The target is a bacterial (2Fe-2S) ferredoxin domain-containing protein, possibly represented here by a single domain. The binding site is a mostly helical surface that mixes nonpolar side chains with glutamines and acidic residues.

Target sequence: MGAKDLTQVERHIFLCNGTACNEKGAEGVVVLLRQMVKEIGMDTRIHTTRTRCNGRCDDGPIVIIQPDGVWYGAVTPSVAQEIVLDHLSDNLVVDSHILYRWGASIITSQVKPRP

Starting design, a 94-residue minibinder: DPHYELAEIQLELLEENLASPETSDRQKRKLSKFNVLTFARKIKEKDKTLNKDITREMLETIRDFFRKNGKKFNSPADKATLALAEELLVKIDQ

The two are predicted to dock like this:
């Protein structure tokens, strides 16, 4: 793997690939999201990391975007496509799939659909 | 083949979104533009990961959608998307 120049990275995306998230299709989310990031020309500005479980597997697949402070839940390939084209391209968060945002006092119960 | 599987997912997402009344016009435009620009680059670069049959089907889907909905999708950007899809359909078989 070639090392990315971290000084150019503007966002770091954590892609949960823990056992439960993978059972819900998280591998497909990783592959699609990474490919689309390349295709919109943001491969140098966006770094992605596969992680193990982030402790929210019942709400998975989980995608976390920093420094935005957004945790997405129930991320299907369709939702991953929306995240890339809206959140990453136009800074328009995908509100319907936000599980948590930094500063919130409760975790949303509105995340649907399940994978 | 992982490239085929990804291309199949992208075809399914394109067809579902363009056909769905719950997908906004803005989203349909963004998805269509994203795909035609991606294919333009891959065809120009002779990218070996390109699946020609799936790409042709996706370009035809975009072309047919924009032709059918041309009264609603008639901005300069929409016309550019349609024109590029039509151009790529000619080039992909060259």
């Amino acid at each position: 793997m070639g090392a990315k120049d971290l000084t150019q990275v503007e966002r770091h995306i954590f892609l949960c690939n823990g056992t439960a998230c993978n059972e819900k299709g998280a591998e497909g989310v990783v592959v699609l999201l990474r490919q689309m990031v390349k295709e919109i020309g943001m491969d140098t500005r966006i770094h992605t990391t596969r992680t193990r479980c982030n402790g929210r597997c019942d709400d998975g697949p989980i995608v976390i975007i920093q420094p935005d402070g957004v945790w997405y839940g129930a991320v299907t390939p369709s939702v991953a496509q929306e995240i890339v084209l809206d959140h990453l391209s136009d800074n328009l968060v995908v509100d319907s799939h936000i599980l948590y945002r930094w500063g919130a006092s409760i975790i949303t119960s509105q995340v649907k659909p399940r994978p | 083949d992982p490239h085929y599987e990804l291309a199949e997912i992208q075809l399914e997402l394109l067809e579902e979104n363009l056909a769905s009344p719950e997908t906004s016009d803005r989203q349909k435009r963004k998805l269509s533009k994203f795909n035609v620009l991606t294919f333009a680059r891959k065809i120009k670069e002779k990218d070996k990961t390109l699946n020609k049959d799936i790409t042709r089907e996706m370009l035809e889907t975009i072309r047919d959608f924009f032709r059918k909905n041309g009264k609603k999708f008639n901005s300069p950007a929409d016309k550019a998307t349609l024109a590029l899809a039509e151009e790529l359909l000619v080039k992909i078989d060259q």

At the start, the binder's first helix lays Leu6 against target Leu32 and Gln35, Gln10 against target Leu32, and Leu13 against target Pro77, Ser78 and Gln81. Its second helix meets target Met36, Glu39, Ile40, Gln81, Leu85, Asp86 and Asp90. All structures and binding effects described here are computed estimates, and only experiments could confirm them. Each variant is made from and compared with the working design, the best one so far. Mutations are always in the binder.

What happens when Gln10→Met puts a nonpolar side chain in place of an amide in the first helix?

Result: The variant ranks far lower, and the starting design is kept. Gln10 rests against target Leu32, but with methionine there the binder cannot be placed reliably on the target. Methionine would ordinarily suit a leucine neighbor, so the contacts do not explain the drop.

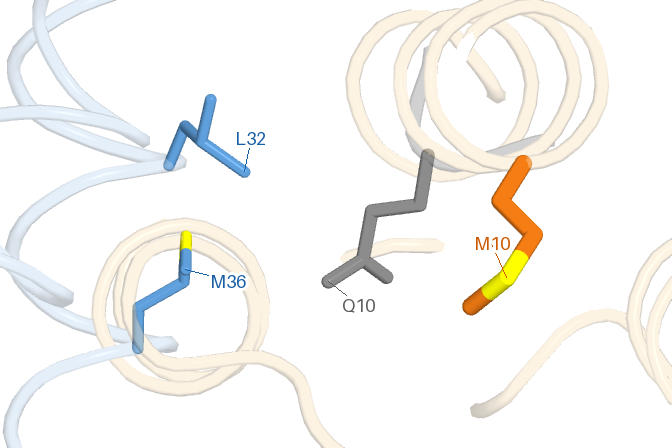
Gln10→Met is overlaid on the earlier design's pose near target Leu32 and Met36, with the old side chain in gray, the new one in orange and target residues in blue. In every panel, a dashed line is a polar contact in that particular model; a bond that most other predictions lack is treated as absent in the text.

How does the design respond to Phe66→Tyr, which adds a hydroxyl to a ring in the third helix?

Result: The mutation is predicted to be tolerated, ranking about the same, and is not carried forward. Neither ring makes a lasting contact with the target, so the hydroxyl probably has little opportunity to affect the interface.

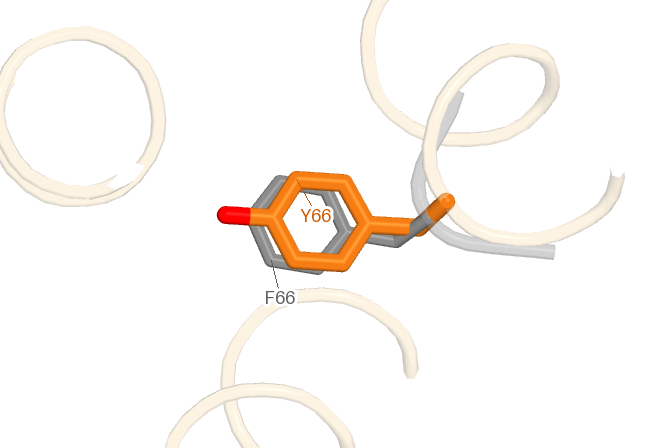
Phe66→Tyr is shown with no target residue near enough to draw.

What is the combined effect of Leu13→Phe in the first helix and Arg41→Met in the second?

Result: The pair underperforms severely in silico and is dropped. Leu13 sits against target Pro77, Ser78 and Gln81, while Arg41 forms a salt bridge with target Glu39. The variant has no dependable bound structure. A rigid ring may crowd the leucine's space, and methionine cannot pair with a carboxylate, but the loss cannot be assigned to either mutation alone.

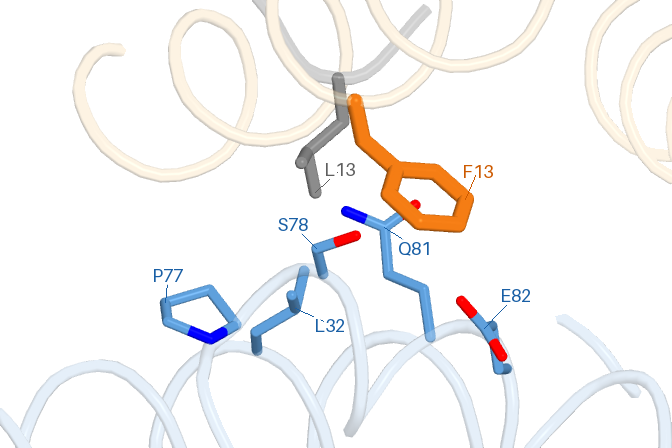
Leu13→Phe appears among target Leu32, Pro77, Ser78, Gln81 and Glu82.

Where does Lys30→Leu, which removes a positive charge from the second helix, leave the design?

Result: It ranks far lower, so lysine stays. Lys30 forms salt bridges with target Asp86 and Asp90 and donates a hydrogen bond to the backbone of target Leu85. Leucine has no amino group to do either job, which probably explains why no convincing complex emerges.

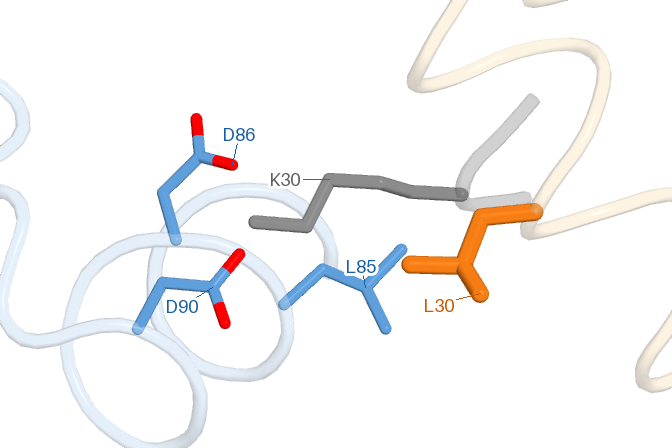
Lys30→Leu is drawn beside target Leu85, Asp86 and Asp90.

What follows from Arg41→Asn, which puts a short, neutral amide in the second helix?

Result: The ranking is essentially unchanged, and the working design keeps arginine. The salt bridge to target Glu39 disappears, and Asn41 finds no regular partner in its place. In this version of the binder the ion pair seems dispensable, as salt bridges can be when water competes for both charges.

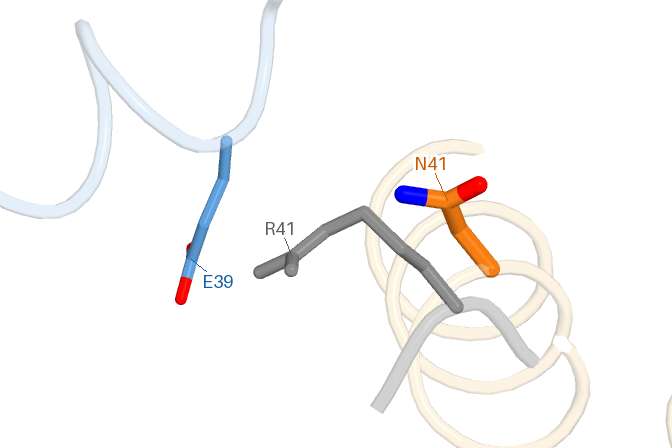
Arg41→Asn is shown with target Glu39.

How does Ile9→Pro in the first helix fare?

Result: This variant ranks lower and is set aside. Ile9 only grazes target Pro77, yet the proline variant's position on the target is uncertain. Proline lacks the backbone NH that a helix uses for hydrogen bonding, so it may distort the segment that presents binder Leu6, Gln10 and Leu13.

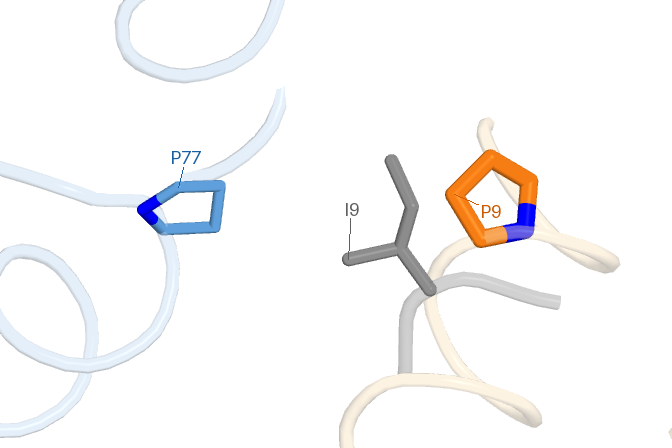
Ile9→Pro is seen next to target Pro77.

What does Phe34→Ile, an exchange of one hydrophobic side chain for another in the second helix, do?

Result: It is predicted to be highly damaging, and phenylalanine remains. Phe34 touches target Met36, Glu39, Ile40 and Leu85, linking stretches that lie far apart in the target's sequence. Isoleucine leaves the binding mode unresolved, plausibly because a short, branched side chain cannot cover the same surface as a broad ring.

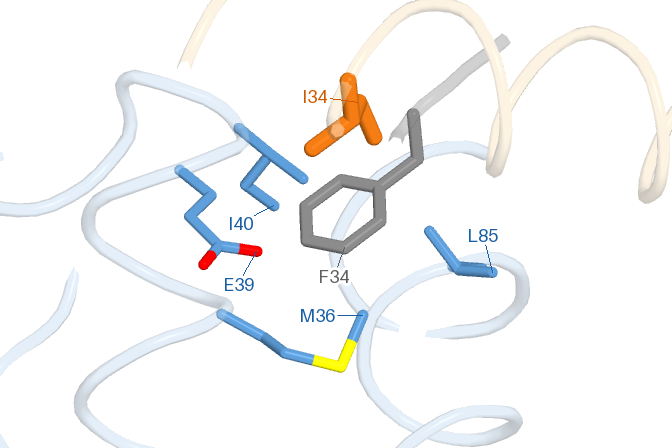
Phe34→Ile is displayed with target Met36, Glu39, Ile40 and Leu85.

One helical turn farther along, what comes of Thr38→His?

Result: The variant falls far below the working design and is discarded. Thr38 lies against target Glu39, whereas the histidine variant yields no trustworthy placement. Histidine can hydrogen-bond to glutamate in principle, but its ring may fit this spot less well than compact threonine.

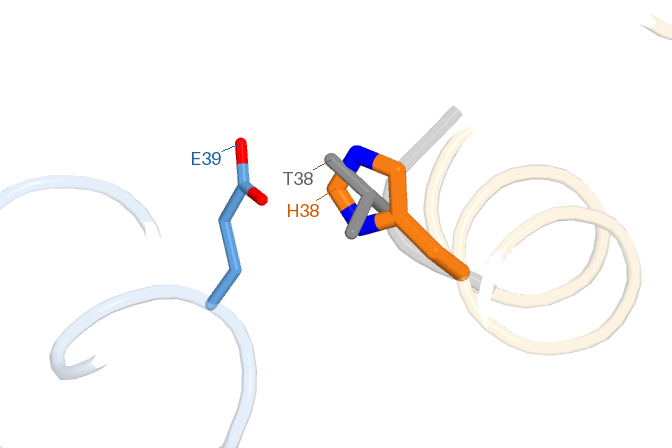
Thr38→His is drawn alongside target Glu39.

How do Tyr4→Arg in the first helix and Asn35→His in the second perform together?

Result: The pair outperforms the starting design in silico, and both mutations enter the working design. Neither position holds a persistent contact with the target before or after, so direct contacts do not explain the gain. An effect on the binder's helices or on its charge near an acidic site is possible, and neither mutation can be credited separately.

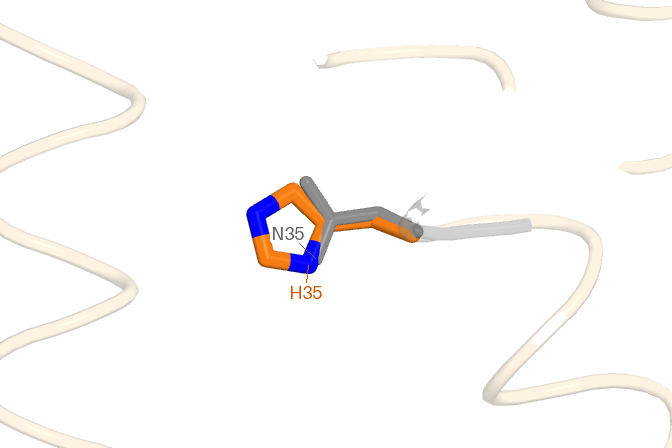
Asn35→His is pictured with no target residue close enough to include.

What changes with Gln27→Met in the second helix?

Result: The variant ranks higher, and Met27 is carried forward with Arg4 and His35. Gln27 only brushes target Glu82 and Asp86, whereas methionine settles against Glu82, presumably along the nonpolar carbons beneath its charged tip. Binder Gln10 also gains a hydrogen bond to target Gln81, so the benefit may reflect both local packing and a small adjustment of the interface.

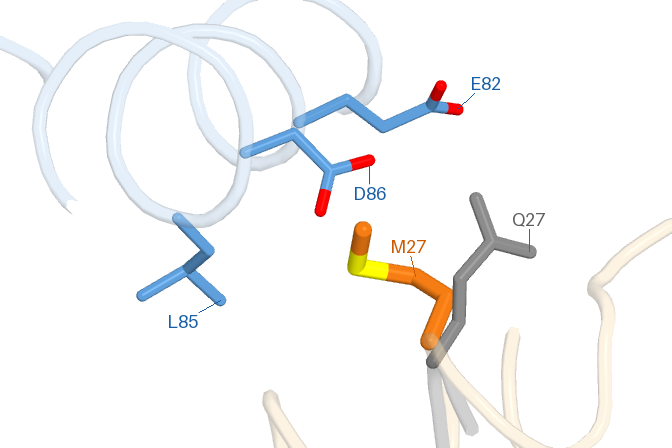
Gln27→Met is shown near target Glu82, Leu85 and Asp86.

With Arg4, Met27 and His35 in place, what does Gln10→Met do in the first helix?

Result: Here it is predicted to be advantageous, and it joins the working design. Gln10 at this stage touches target Leu32 and hydrogen-bonds to target Gln35 and Gln81. Met10 gives up those bonds and packs against Leu32 and Gln35. Hydrogen bonds must repay the cost of taking polar groups out of water, so nonpolar packing can be the better trade.

The same mutation ranks far lower in the starting design, however. The intervening mutations may seat the binder in a way that accommodates methionine, though which of them matters is unknown.

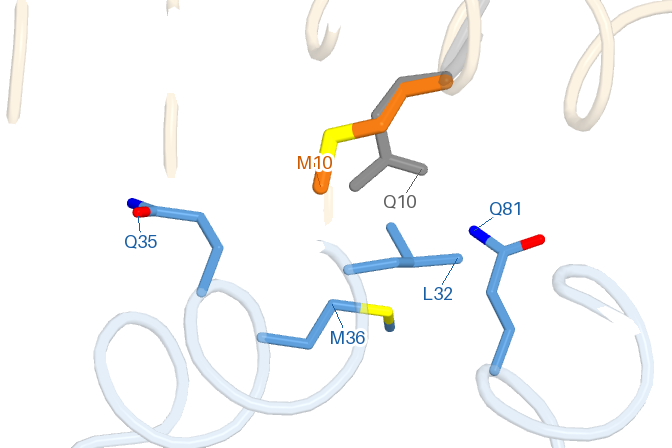
Gln10→Met appears with target Leu32, Gln35, Met36 and Gln81.

What happens when the second helix receives both Lys30→His and Phe34→Ile?

Result: The ranking drops steeply, and neither mutation is kept. Lys30 bridges to target Asp86 and Asp90, and both packs against target Leu85 and bonds to its backbone. Phe34 covers target Met36, Glu39, Ile40 and Leu85. The variant has no well-defined binding mode. Histidine, shorter and mostly uncharged at neutral pH, is probably a poor substitute for lysine, but Phe34→Ile alone is very damaging in the starting design, so histidine's share is unknown.

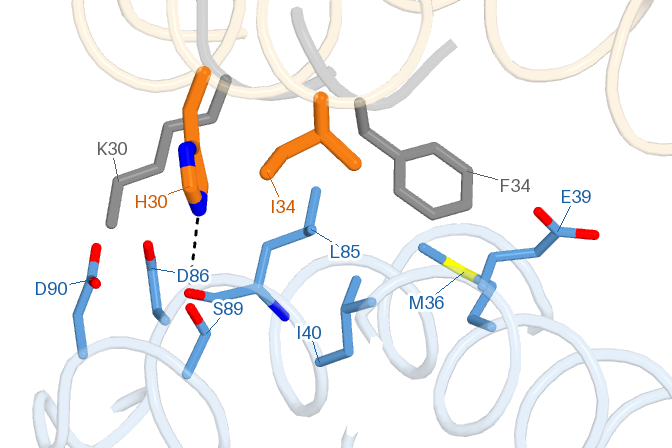
Lys30→His and Phe34→Ile are drawn with target Met36, Glu39, Ile40, Leu85, Asp86, Ser89 and Asp90.

How does the working design respond to Leu31→Pro in the second helix?

Result: The variant underperforms by a wide margin in silico, so leucine is retained. Leu31 makes a hydrophobic contact with target Leu85, and with proline the complex cannot be modelled with confidence. Proline probably sacrifices that contact and also disturbs the helix carrying binder Lys30 and Phe34.

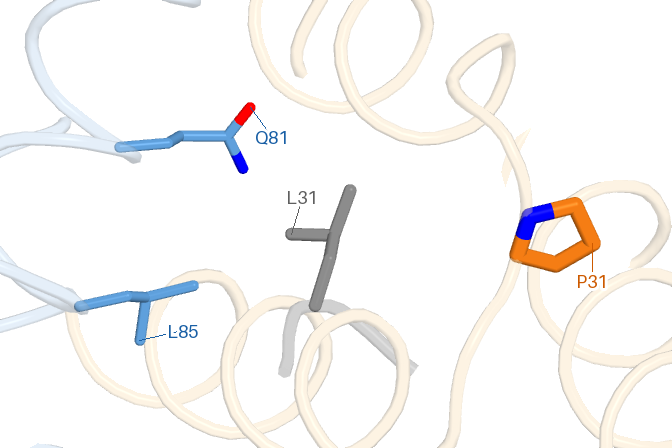
Leu31→Pro is superimposed on the earlier design's pose beside target Gln81 and Leu85.

What is the effect of placing an aromatic ring in the second helix through Lys30→Phe?

Result: The mutation is predicted to be severely damaging and is not adopted. No reliable bound arrangement is found. A ring could in principle pack against target Leu85 as lysine does, but it cannot replace the backbone hydrogen bond or the salt bridges to target Asp86 and Asp90. Together with the leucine variant, this suggests that the position needs its charged tip.

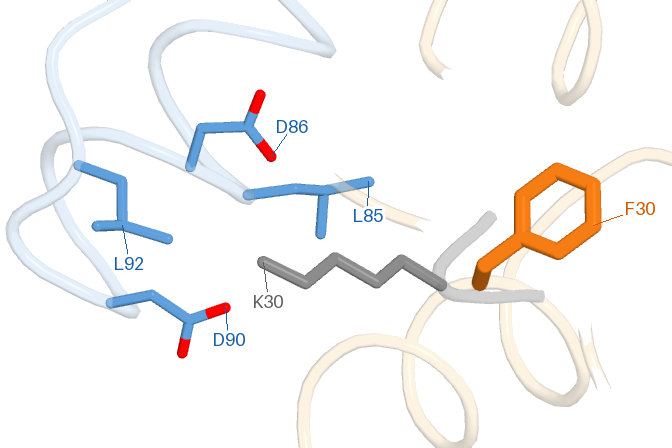
Lys30→Phe is seen with target Leu85, Asp86, Asp90 and Leu92.

How does Arg41→Gln, which trades a charge for an amide in the second helix, compare with the working design?

Result: It ranks far lower, and arginine stays. Arg41 now hydrogen-bonds to the backbone of target Glu39 as well as pairing with its carboxylate, while the glutamine variant has no clear position on the target. The contrast with the tolerated Arg41→Asn may mean that the design has come to rely more on arginine. Both the replacement and the surrounding sequence differ, so that reading is tentative.

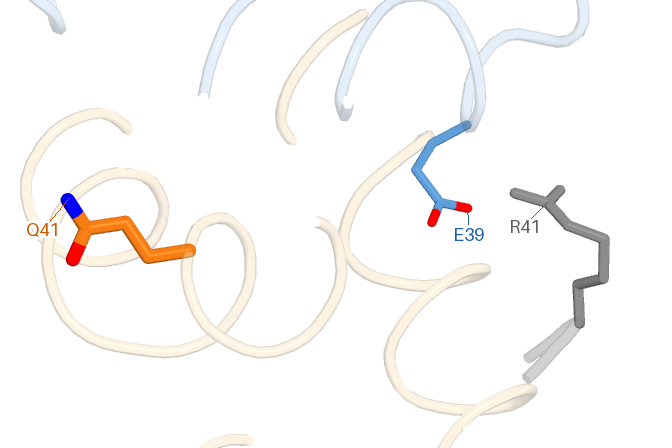
Arg41→Gln is laid onto the earlier design's pose near target Glu39.

What does the flexible, nonpolar side chain of Phe34→Met do in the second helix?

Result: This variant greatly underperforms in silico and is left behind. Met34 still reaches target Met36, Ile40 and Leu85 but loses the ring's contact with Glu39. A new hydrogen bond from binder Asn17 to target Gln81 does not compensate. As with isoleucine, hydrophobicity alone seems insufficient, and the ring's breadth and rigidity probably matter.

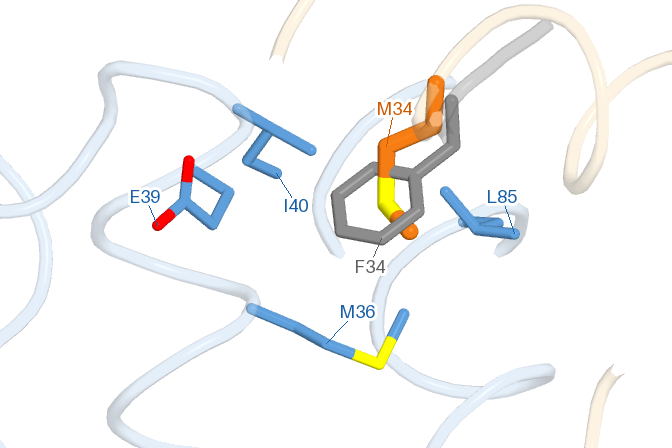
Phe34→Met is shown among target Met36, Glu39, Ile40 and Leu85.

What comes of Leu37→Asn, which makes a second-helix position polar?

Result: The variant ranks much lower, and leucine remains. Leu37 has no consistent contact with the target, yet replacing it leaves the bound structure in doubt. The interface contacts offer no explanation. Leucine may support the binder's own fold, which polar asparagine, a poor helix former, could loosen.

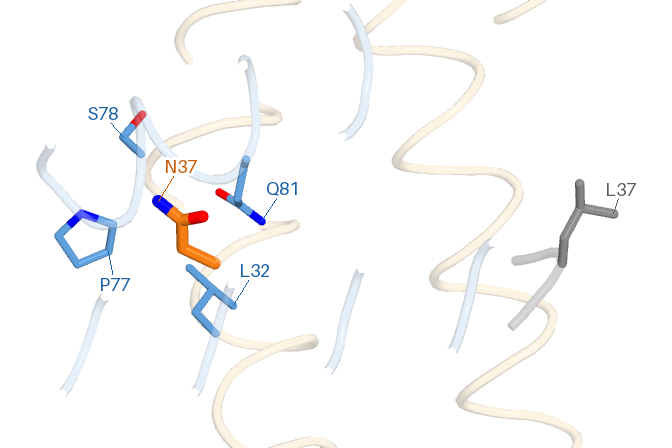
Leu37→Asn is overlaid on the earlier design's pose with target Leu32, Pro77, Ser78 and Gln81.

How does Thr38→Tyr, which keeps a hydroxyl but enlarges the side chain in the second helix, fare?

Result: It ranks lower, so threonine is kept. Tyr38 still lies against target Glu39, and binder Leu31 gains a contact with target Gln81, but binder Met10 loses its contact with target Leu32. The ring may shift the binder on the site, consistent with the poor showing of histidine here.

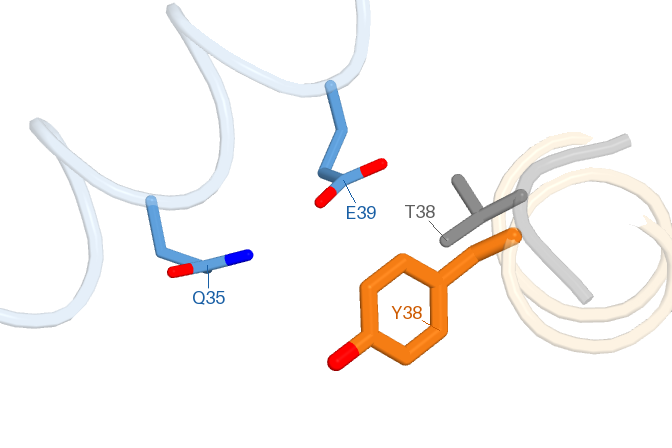
Thr38→Tyr is drawn beside target Gln35 and Glu39.

The best design overall carries Tyr4→Arg, Gln10→Met, Gln27→Met and Asn35→His. It ranks far higher than the starting design, and its interface is predicted with confidence.

Final sequence: DPHRELAEIMLELLEENLASPETSDRMKRKLSKFHVLTFARKIKEKDKTLNKDITREMLETIRDFFRKNGKKFNSPADKATLALAEELLVKIDQ

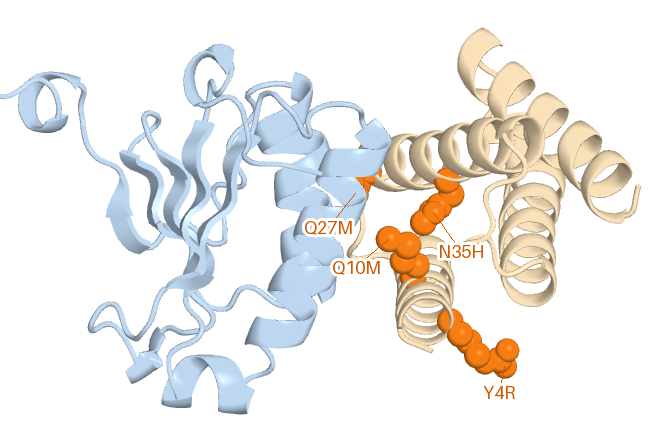
The whole final complex is shown with the target in pale blue, the binder in pale orange and the side chains that differ from the start as orange spheres.

For this target, the predictions favor a helical binder that combines close nonpolar packing with positive charges facing the acidic residues. On the first helix, Leu6 and Met10 cover target Leu32 and Gln35, with Leu6 also reaching Val31, while Leu13 meets target Pro77, Ser78 and Gln81. On the second, position 34 favors a phenylalanine ring over target Met36, Glu39, Ile40 and Leu85. Binder Met27 adds packing against target Glu82 and Leu85, Leu31 against target Leu85, and compact Thr38 against target Glu39.

Among the charges, the clearest preference is for binder Lys30, which engages target Asp86, Asp90 and the Leu85 backbone. Binder Arg41 opposite target Glu39 is also favored in the final design. Binder Arg26 and Lys42 form salt bridges with target Asp86 and Glu39 respectively, though no variant tests them.

The predictions disfavor hydrophobic replacements for Lys30, isoleucine or methionine at position 34, rings at position 38, proline in the contacting helices, and asparagine in place of Leu37. They favor keeping Arg4 and His35 together despite their lack of direct contacts, and they favor Met10 in the design that already carries that pair and Met27, but not in the starting sequence.